Minibinder mutations against a DinB-like domain-containing protein

The binder covers a surface of the target, a DinB-like domain-containing protein, where helices bearing aromatic, aliphatic and histidine side chains meet neighboring loops. The binder is a helical miniprotein of 71 residues, and at the start it meets this surface mainly through its third helix and C-terminus.

Target sequence: MQEMETFLRNFSHVPDDKLTWTPAPTAKSALRVAAHTALYYGRFAQMIRDRKLPMPENLTEWLAQRKAEEVAVTSREEVETIFRKGADEVLAALDSLTPEDVASTLESGQGWSMPMTWLMKLPGWHATLHTGQIDFLQTCWGDEEVYVG

Starting binder sequence: SQKELVKSVAKQVAAEVAREIGLEDKAKFMKKAVDKFKEVMGGSASDEDIEYAKKVINAEYSFRVFMDMQQ

Folding the sequences together gives this model.
């Protein structure tokens, strides 16, 4: 939860006229990064809740659908709403785990596996990674401040 | 051992192909990585070794796709 609050605090300092700005055609804007990060909290919650890792049959279609979901998020208010809902879902999913669940390993079915303890850490790690991306974008327009609270 | 060598080379070629063409086209990825595996091994890989290498390459691809989903 602290990782979400840090992300949202840093994101709140992105000026409105910079929300959709990108440093290059292939780079994500601050709004796109925020939408992506917010949506992934719910996706990690689903993985933890279901004790399953997603293995899509059609990767191209799956990626296109996820990009479309990110594009559909157009405001700071939507980002915060999605993020906070996803964080509540992560907490609920974590609360549902027994000690046996926590000790378990999730099989991908593709020849690799992941401990539940690693999956439990992914939401926080993911938010922290993308906070760094927001910080980088801010330096691109001259904002070098570290927004710690 | 031969199995350890096969696994190591399979992982190496999977990493190289991921860097060269990315992960968007699984069929192209698998073909390119298997072809590179055969080139690196020369005549040293049996049919059984090649089948094992395909499994290792598929696992590497799948794991990289899962991790890439987060970016």

All structures and outcomes here come from comparing computed predictions of the complex, and none is measured. Each trial mutates the current lead, meaning the best design so far, and is judged against it. Mutations always refer to the binder.

Trial 1 makes N58W in the third helix, where the asparagine only grazes target Q110. In terms of predicted binding, N58W is neither a gain nor a loss. The tryptophan rests against Q110 and hydrogen bonds to it, apparently to little benefit, and the starting design remains the current lead.

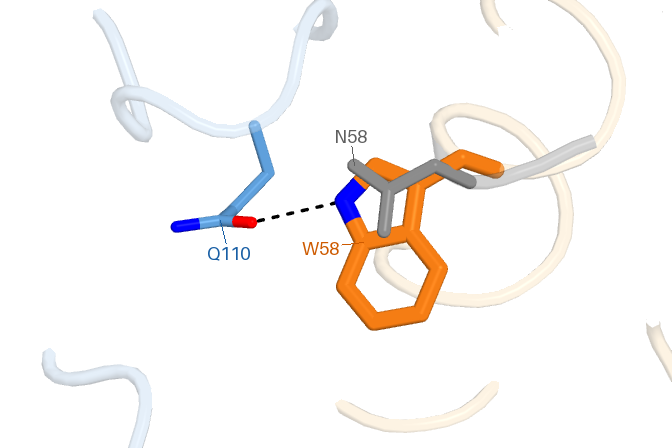
N58W beside target Q110, with the old side chain in gray, the new one in orange and the target in blue. Here and below, any dashes link polar atoms that lie close in one sampled model; the text goes by what most predictions agree on, which may be fewer bonds.

Trial 2 makes M69Q near the end of that helix. The methionine lies against target P54 and W62 and has a backbone hydrogen bond to target Y40. The modelled complex is likely no tighter or looser than with the current lead. Glutamine touches target W62 and L63, while the Y40 bond disappears and binder F66 leaves target L53 and M55. The contacts do not explain why these losses cost so little.

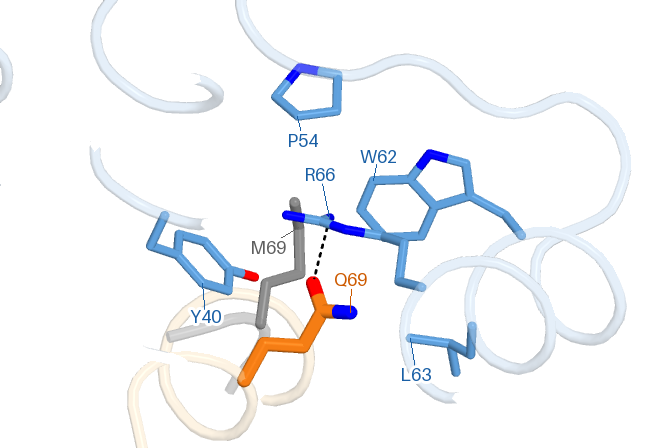
M69Q among target Y40, P54, W62 and L63.

Trial 3 makes F63I, replacing a third-helix ring that leans on target W112. The mutation appears to have no effect on predicted binding. Isoleucine meets the same tryptophan, and binder E24 picks up a backbone hydrogen bond to target T60. A nonpolar contact may be enough here, without an aromatic ring.

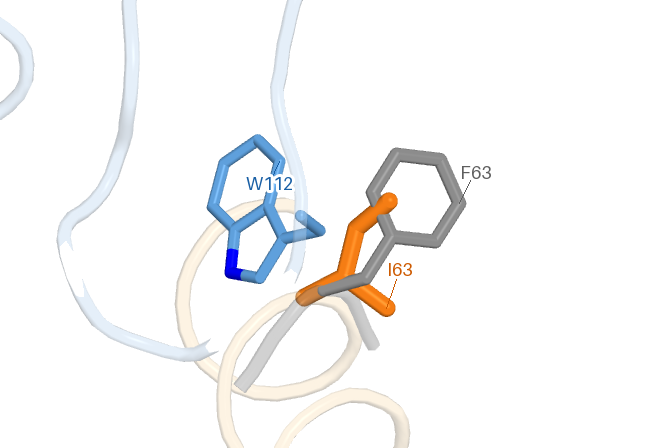
F63I next to target W112.

Trial 4 makes Q70M at the tip of the third helix. The glutamine sits against target F44, with backbone hydrogen bonds to target H36 and H126. The variant is a keeper, predicted to bind better, and becomes the current lead. Methionine retains those contacts, adds a backbone bond to target H130 and packs against target W125 and H126. Binder M69 also settles against target Y40, while binder F66 loses target M55. A flexible, nonpolar side chain probably suits these ring-rich surroundings better than an amide, which is costly to remove from water.

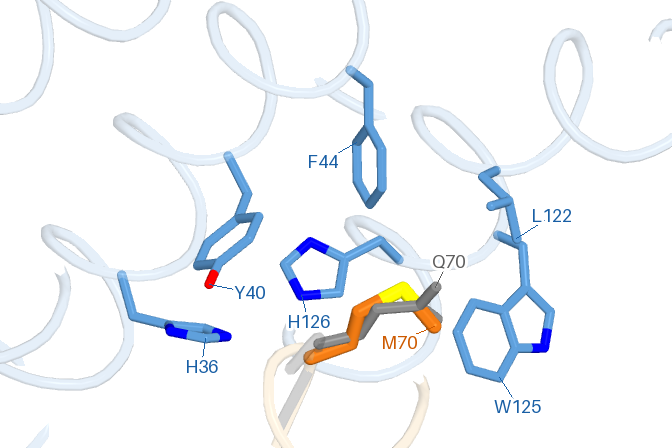
Q70M among target H36, Y40, F44, W125 and H126.

Trial 5 makes A59W in the third helix, where the alanine's methyl group rests on target G111. Set against the current lead, the variant's predicted binding is far inferior. The binder can no longer be placed reliably on the target, so there are no new contacts to read. Glycine lets a helix approach closely, and an indole probably has no room here.

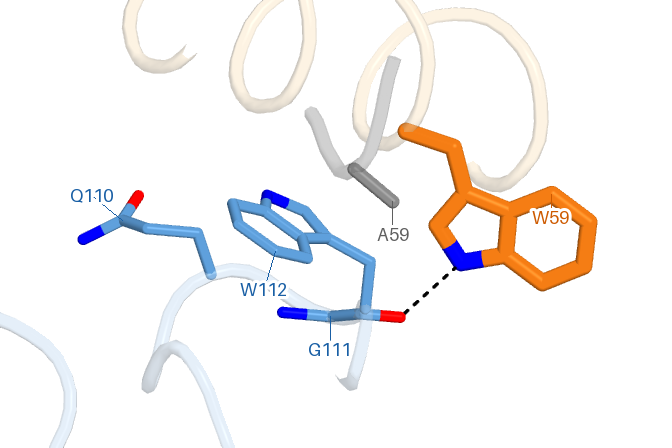
A59W beside target Q110, G111 and W112.

Trial 6 makes A59L, changing the same alanine over target G111. For predicted binding, this is a large step backward from the current lead. Again no dependable arrangement of the complex emerges. Even leucine seems to project too far toward the target loop, and alanine stays.

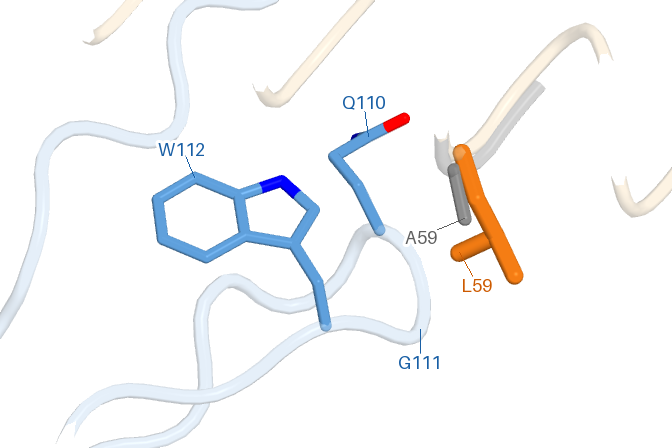
A59L beside target Q110, G111 and W112.

Trial 7 makes N58Y. In the current lead, the asparagine hydrogen bonds to target Q110, including its backbone. The modelled complex with tyrosine is likely looser. The ring lies against Q110 without those bonds, although binder S62 gains a hydrogen bond to it. Lost polar contact may contribute, but need not be the whole explanation. Bulk alone is an unlikely cause, since tryptophan is tolerated in trial 1.

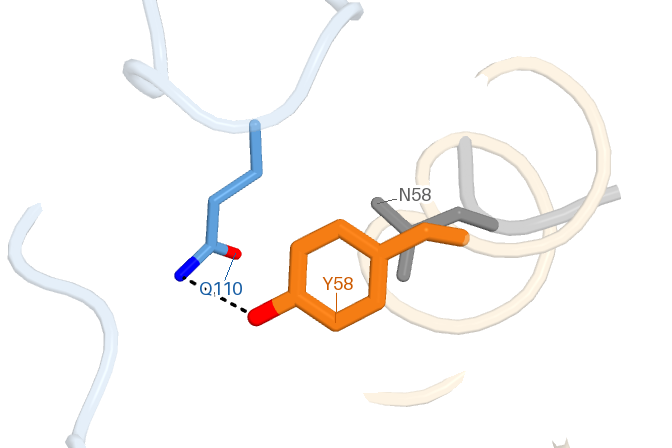
N58Y next to target Q110.

Trial 8 makes D68F, at a third-helix aspartate with no consistent target contact. The mutation appears to improve predicted binding, and it joins Q70M in the current lead. Phenylalanine reaches target L63. Binder V65 and M69 gain contact with target P56 and binder F66 regains target M55, though some packing on target Y40 and H126 is lost. Exchanging an idle charge for a ring plausibly widens the hydrophobic interface.

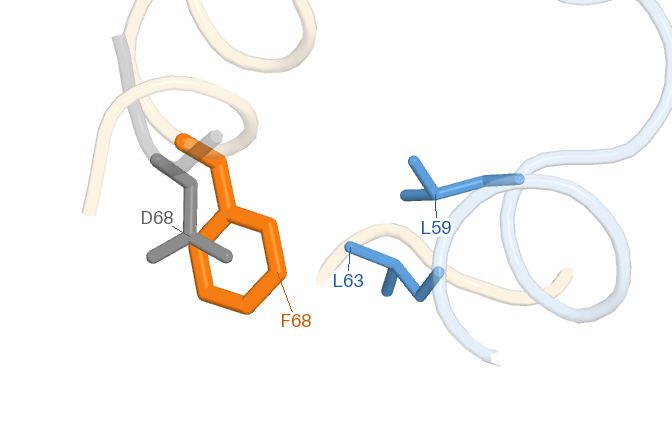
D68F near target L59 and L63.

Trial 9 combines N58M and A59P, replacing the asparagine bonded to target Q110 and the alanine on target G111. The prediction is no gain, no loss, and neither is carried forward. Methionine only brushes Q110, while proline contacts target G111 and W112. Hydrogen bonds appear from binder E24 to target T60 and from binder S62 to Q110, but binder M69 loses target Y40 and P54. These changes may cancel out. Proline's compact ring seems to fit where leucine and tryptophan do not.

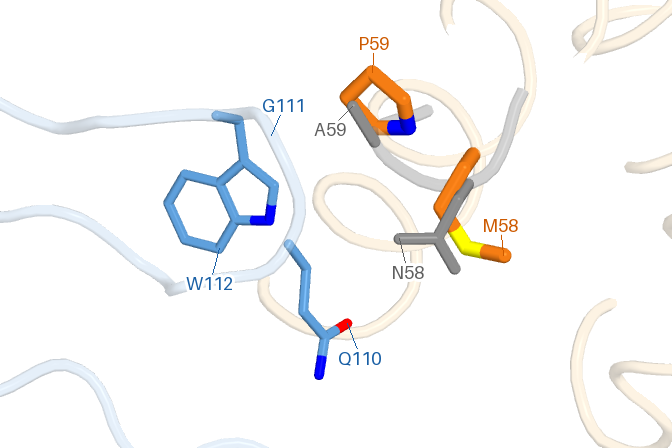
N58M and A59P beside target Q110, G111 and W112.

Trial 10 combines N58W and Q71S. The asparagine bonds to target Q110, and the terminal glutamine has a backbone hydrogen bond to target K28. Compared with the current lead, the variant's computed binding is superior, and both mutations are carried forward. Tryptophan spans target M55 and Q110 and hydrogen bonds to the latter, while serine keeps the K28 bond. Binder E24 gains packing on target L59 and T60 and a hydrogen bond to T60, and binder F66 loses M55. The indole's reach may help, but N58W alone is neutral in the starting design, so neither mutation can take sole credit.

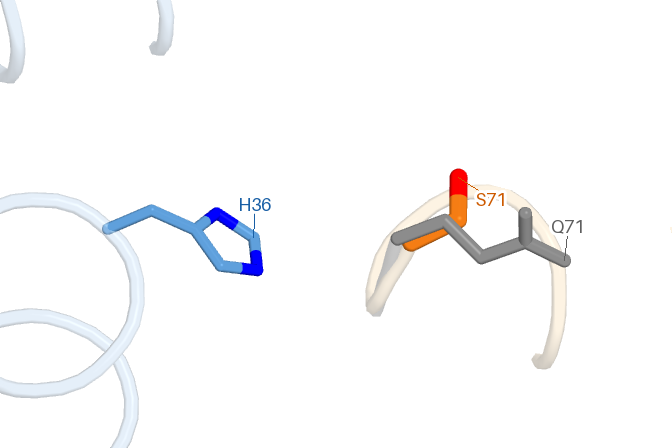
Q71S shown with target H36.

Trial 11 makes F63Y, adding a hydroxyl to the ring that contacts target W112. In terms of expected binding, it is neither an advance nor a setback, and phenylalanine stays. Tyrosine keeps the same contact, and its hydroxyl finds no target partner. As with isoleucine, covering the tryptophan seems sufficient.

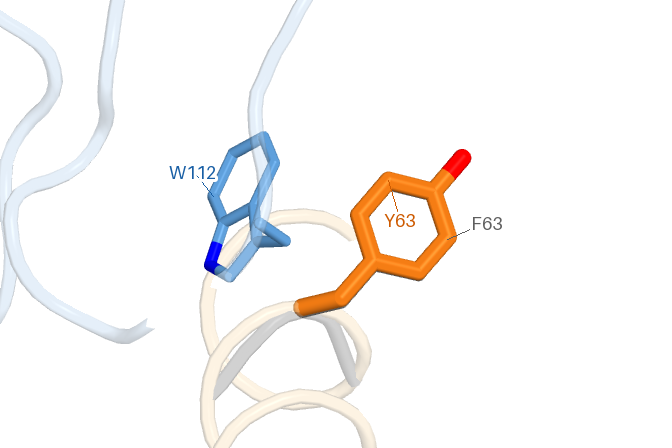
F63Y next to target W112.

Trial 12 makes M70Q. The methionine now lies against target Y40 and F44, with backbone hydrogen bonds to target H36, H126 and H130. The predicted complex is likely looser than with the current lead. Glutamine still touches the aromatic rings but lacks the H130 bond. Elsewhere, binder F68 gains target L59 and binder E24 stops packing against target T60. This mirrors trial 4 and suggests that methionine seats the helix end better among the histidines.

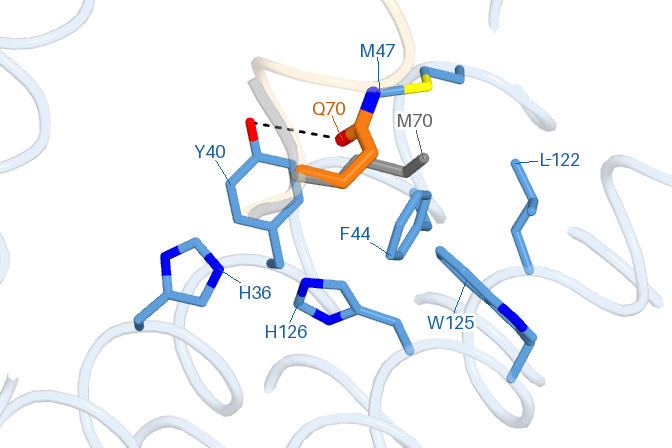
M70Q among target H36, Y40, F44, W125 and H126.

Trial 13 combines L23I and E24P in the loop before the binder's second helix. The leucine skims target L59, while the glutamate contacts target L59, T60 and L63 and hydrogen bonds to T60. The pair appears to impair predicted binding severely. Both new residues make only glancing contact with L59. The salt bridge from binder K26 to target E57 is gone, as is the contact of binder Y61 with target M55. Proline cannot replace glutamate's side-chain bonding and may reshape the loop, but its effect is not separated from that of L23I.

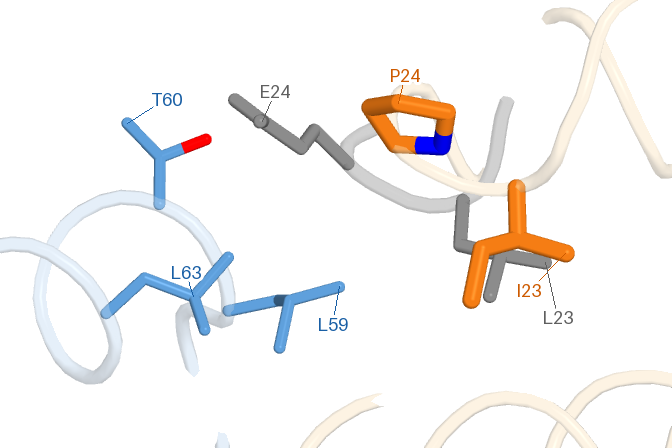
L23I and E24P near target L59, T60 and L63.

Trial 14 combines L23A and K26L. The loop leucine lightly touches target L59, and the lysine, in the second helix, pairs with target E57. This variant is one to drop, as it is predicted to bind far worse. It yields no trustworthy placement on the target. Leucine cannot form the salt bridge, and alanine might weaken the binder's own packing, so either mutation or both could be responsible.

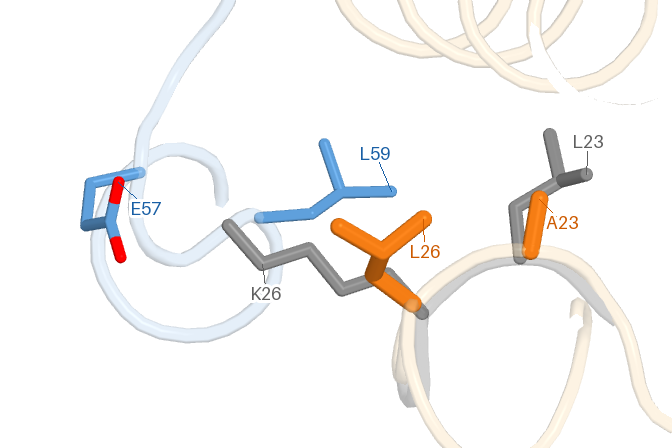
L23A and K26L near target E57 and L59, with the variant laid onto the earlier design's pose.

Trial 15 combines M70Q and S71Q, restoring the original C-terminus. The methionine contacts target Y40, F44 and the histidines, and the serine has the backbone bond to target K28. Set beside the current lead, the variant's modelled binding is inferior. The K28 bond survives, while the bond to target H130 is again lost. Since M70Q alone is a setback in trial 12, it could account for the result, leaving the serine's contribution unclear.

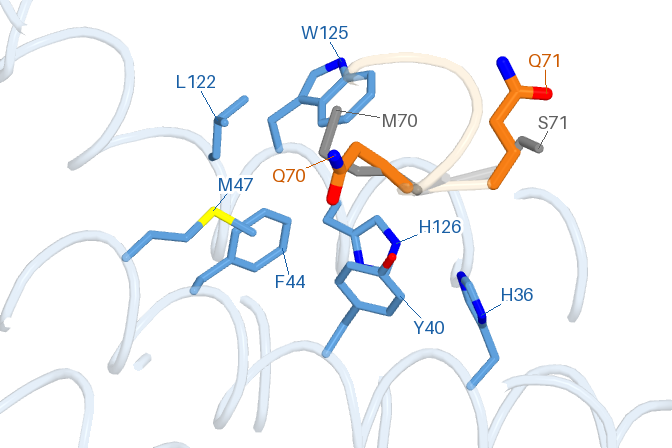
M70Q and S71Q among target H36, Y40, F44, W125 and H126.

Trial 16 makes V65A in the third helix, where valine nestles against target M55, P56 and L59. In predicted binding, this is a step backward from the current lead. Alanine scarcely reaches M55 and L59. Binder M69 gains contact with L59, but binder E24 loses its hold on target L59 and T60. The valine's branches probably fill space that a methyl group leaves empty.

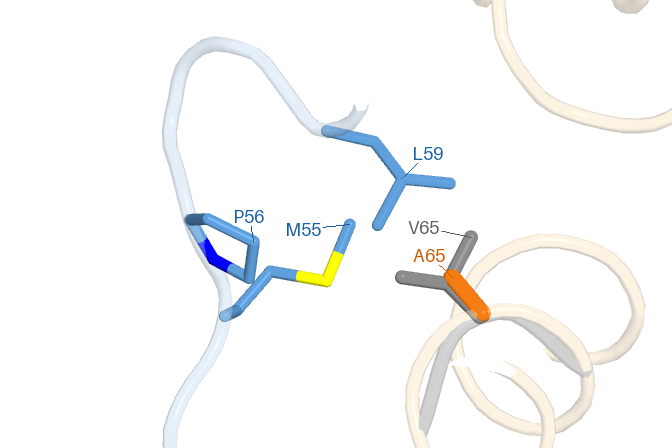
V65A beside target M55, P56 and L59.

The best design overall is the one from trial 10, carrying N58W, D68F, Q70M and Q71S. It is predicted to bind far better than the starting design, and its interface is modelled with confidence.

Final binder sequence: SQKELVKSVAKQVAAEVAREIGLEDKAKFMKKAVDKFKEVMGGSASDEDIEYAKKVIWAEYSFRVFMFMMS

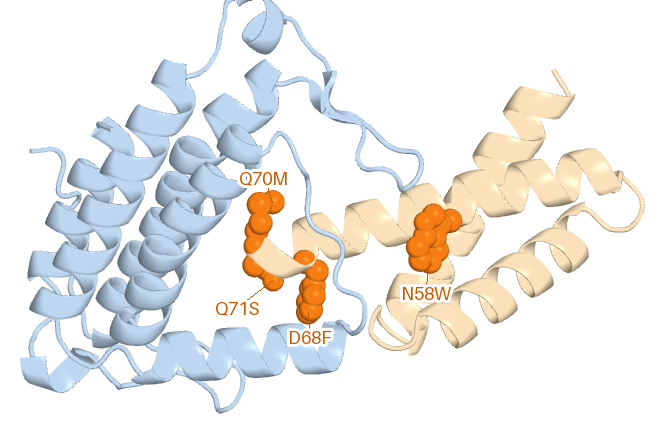
The whole final complex, with the target in pale blue, the binder in pale orange and the side chains that differ from the start as orange spheres.

Against this target, the predictions favor a largely hydrophobic face on the binder's third helix. They prefer methionine to glutamine at 70, beside target Y40 and F44, phenylalanine to aspartate at 68, over target L63, and valine to alanine at 65. Binder F66 sits among target M47, L53, P54, W112, M114 and L122, and binder S62 hydrogen bonds to target W112, though neither is tested by mutation. Binder position 63 accepts phenylalanine, tyrosine or isoleucine, and 69 tolerates glutamine in the starting design. Tryptophan at 58 and serine at 71 are favored as a pair, whereas tyrosine at 58 is not favored.

The predictions also favor a compact residue at binder position 59, facing target G111, where leucine and tryptophan are best avoided. Away from the third helix, they favor keeping binder L23, E24 and K26, with the hydrogen bond to target T60 and the salt bridge to target E57, since both paired changes in that stretch carry a large predicted cost.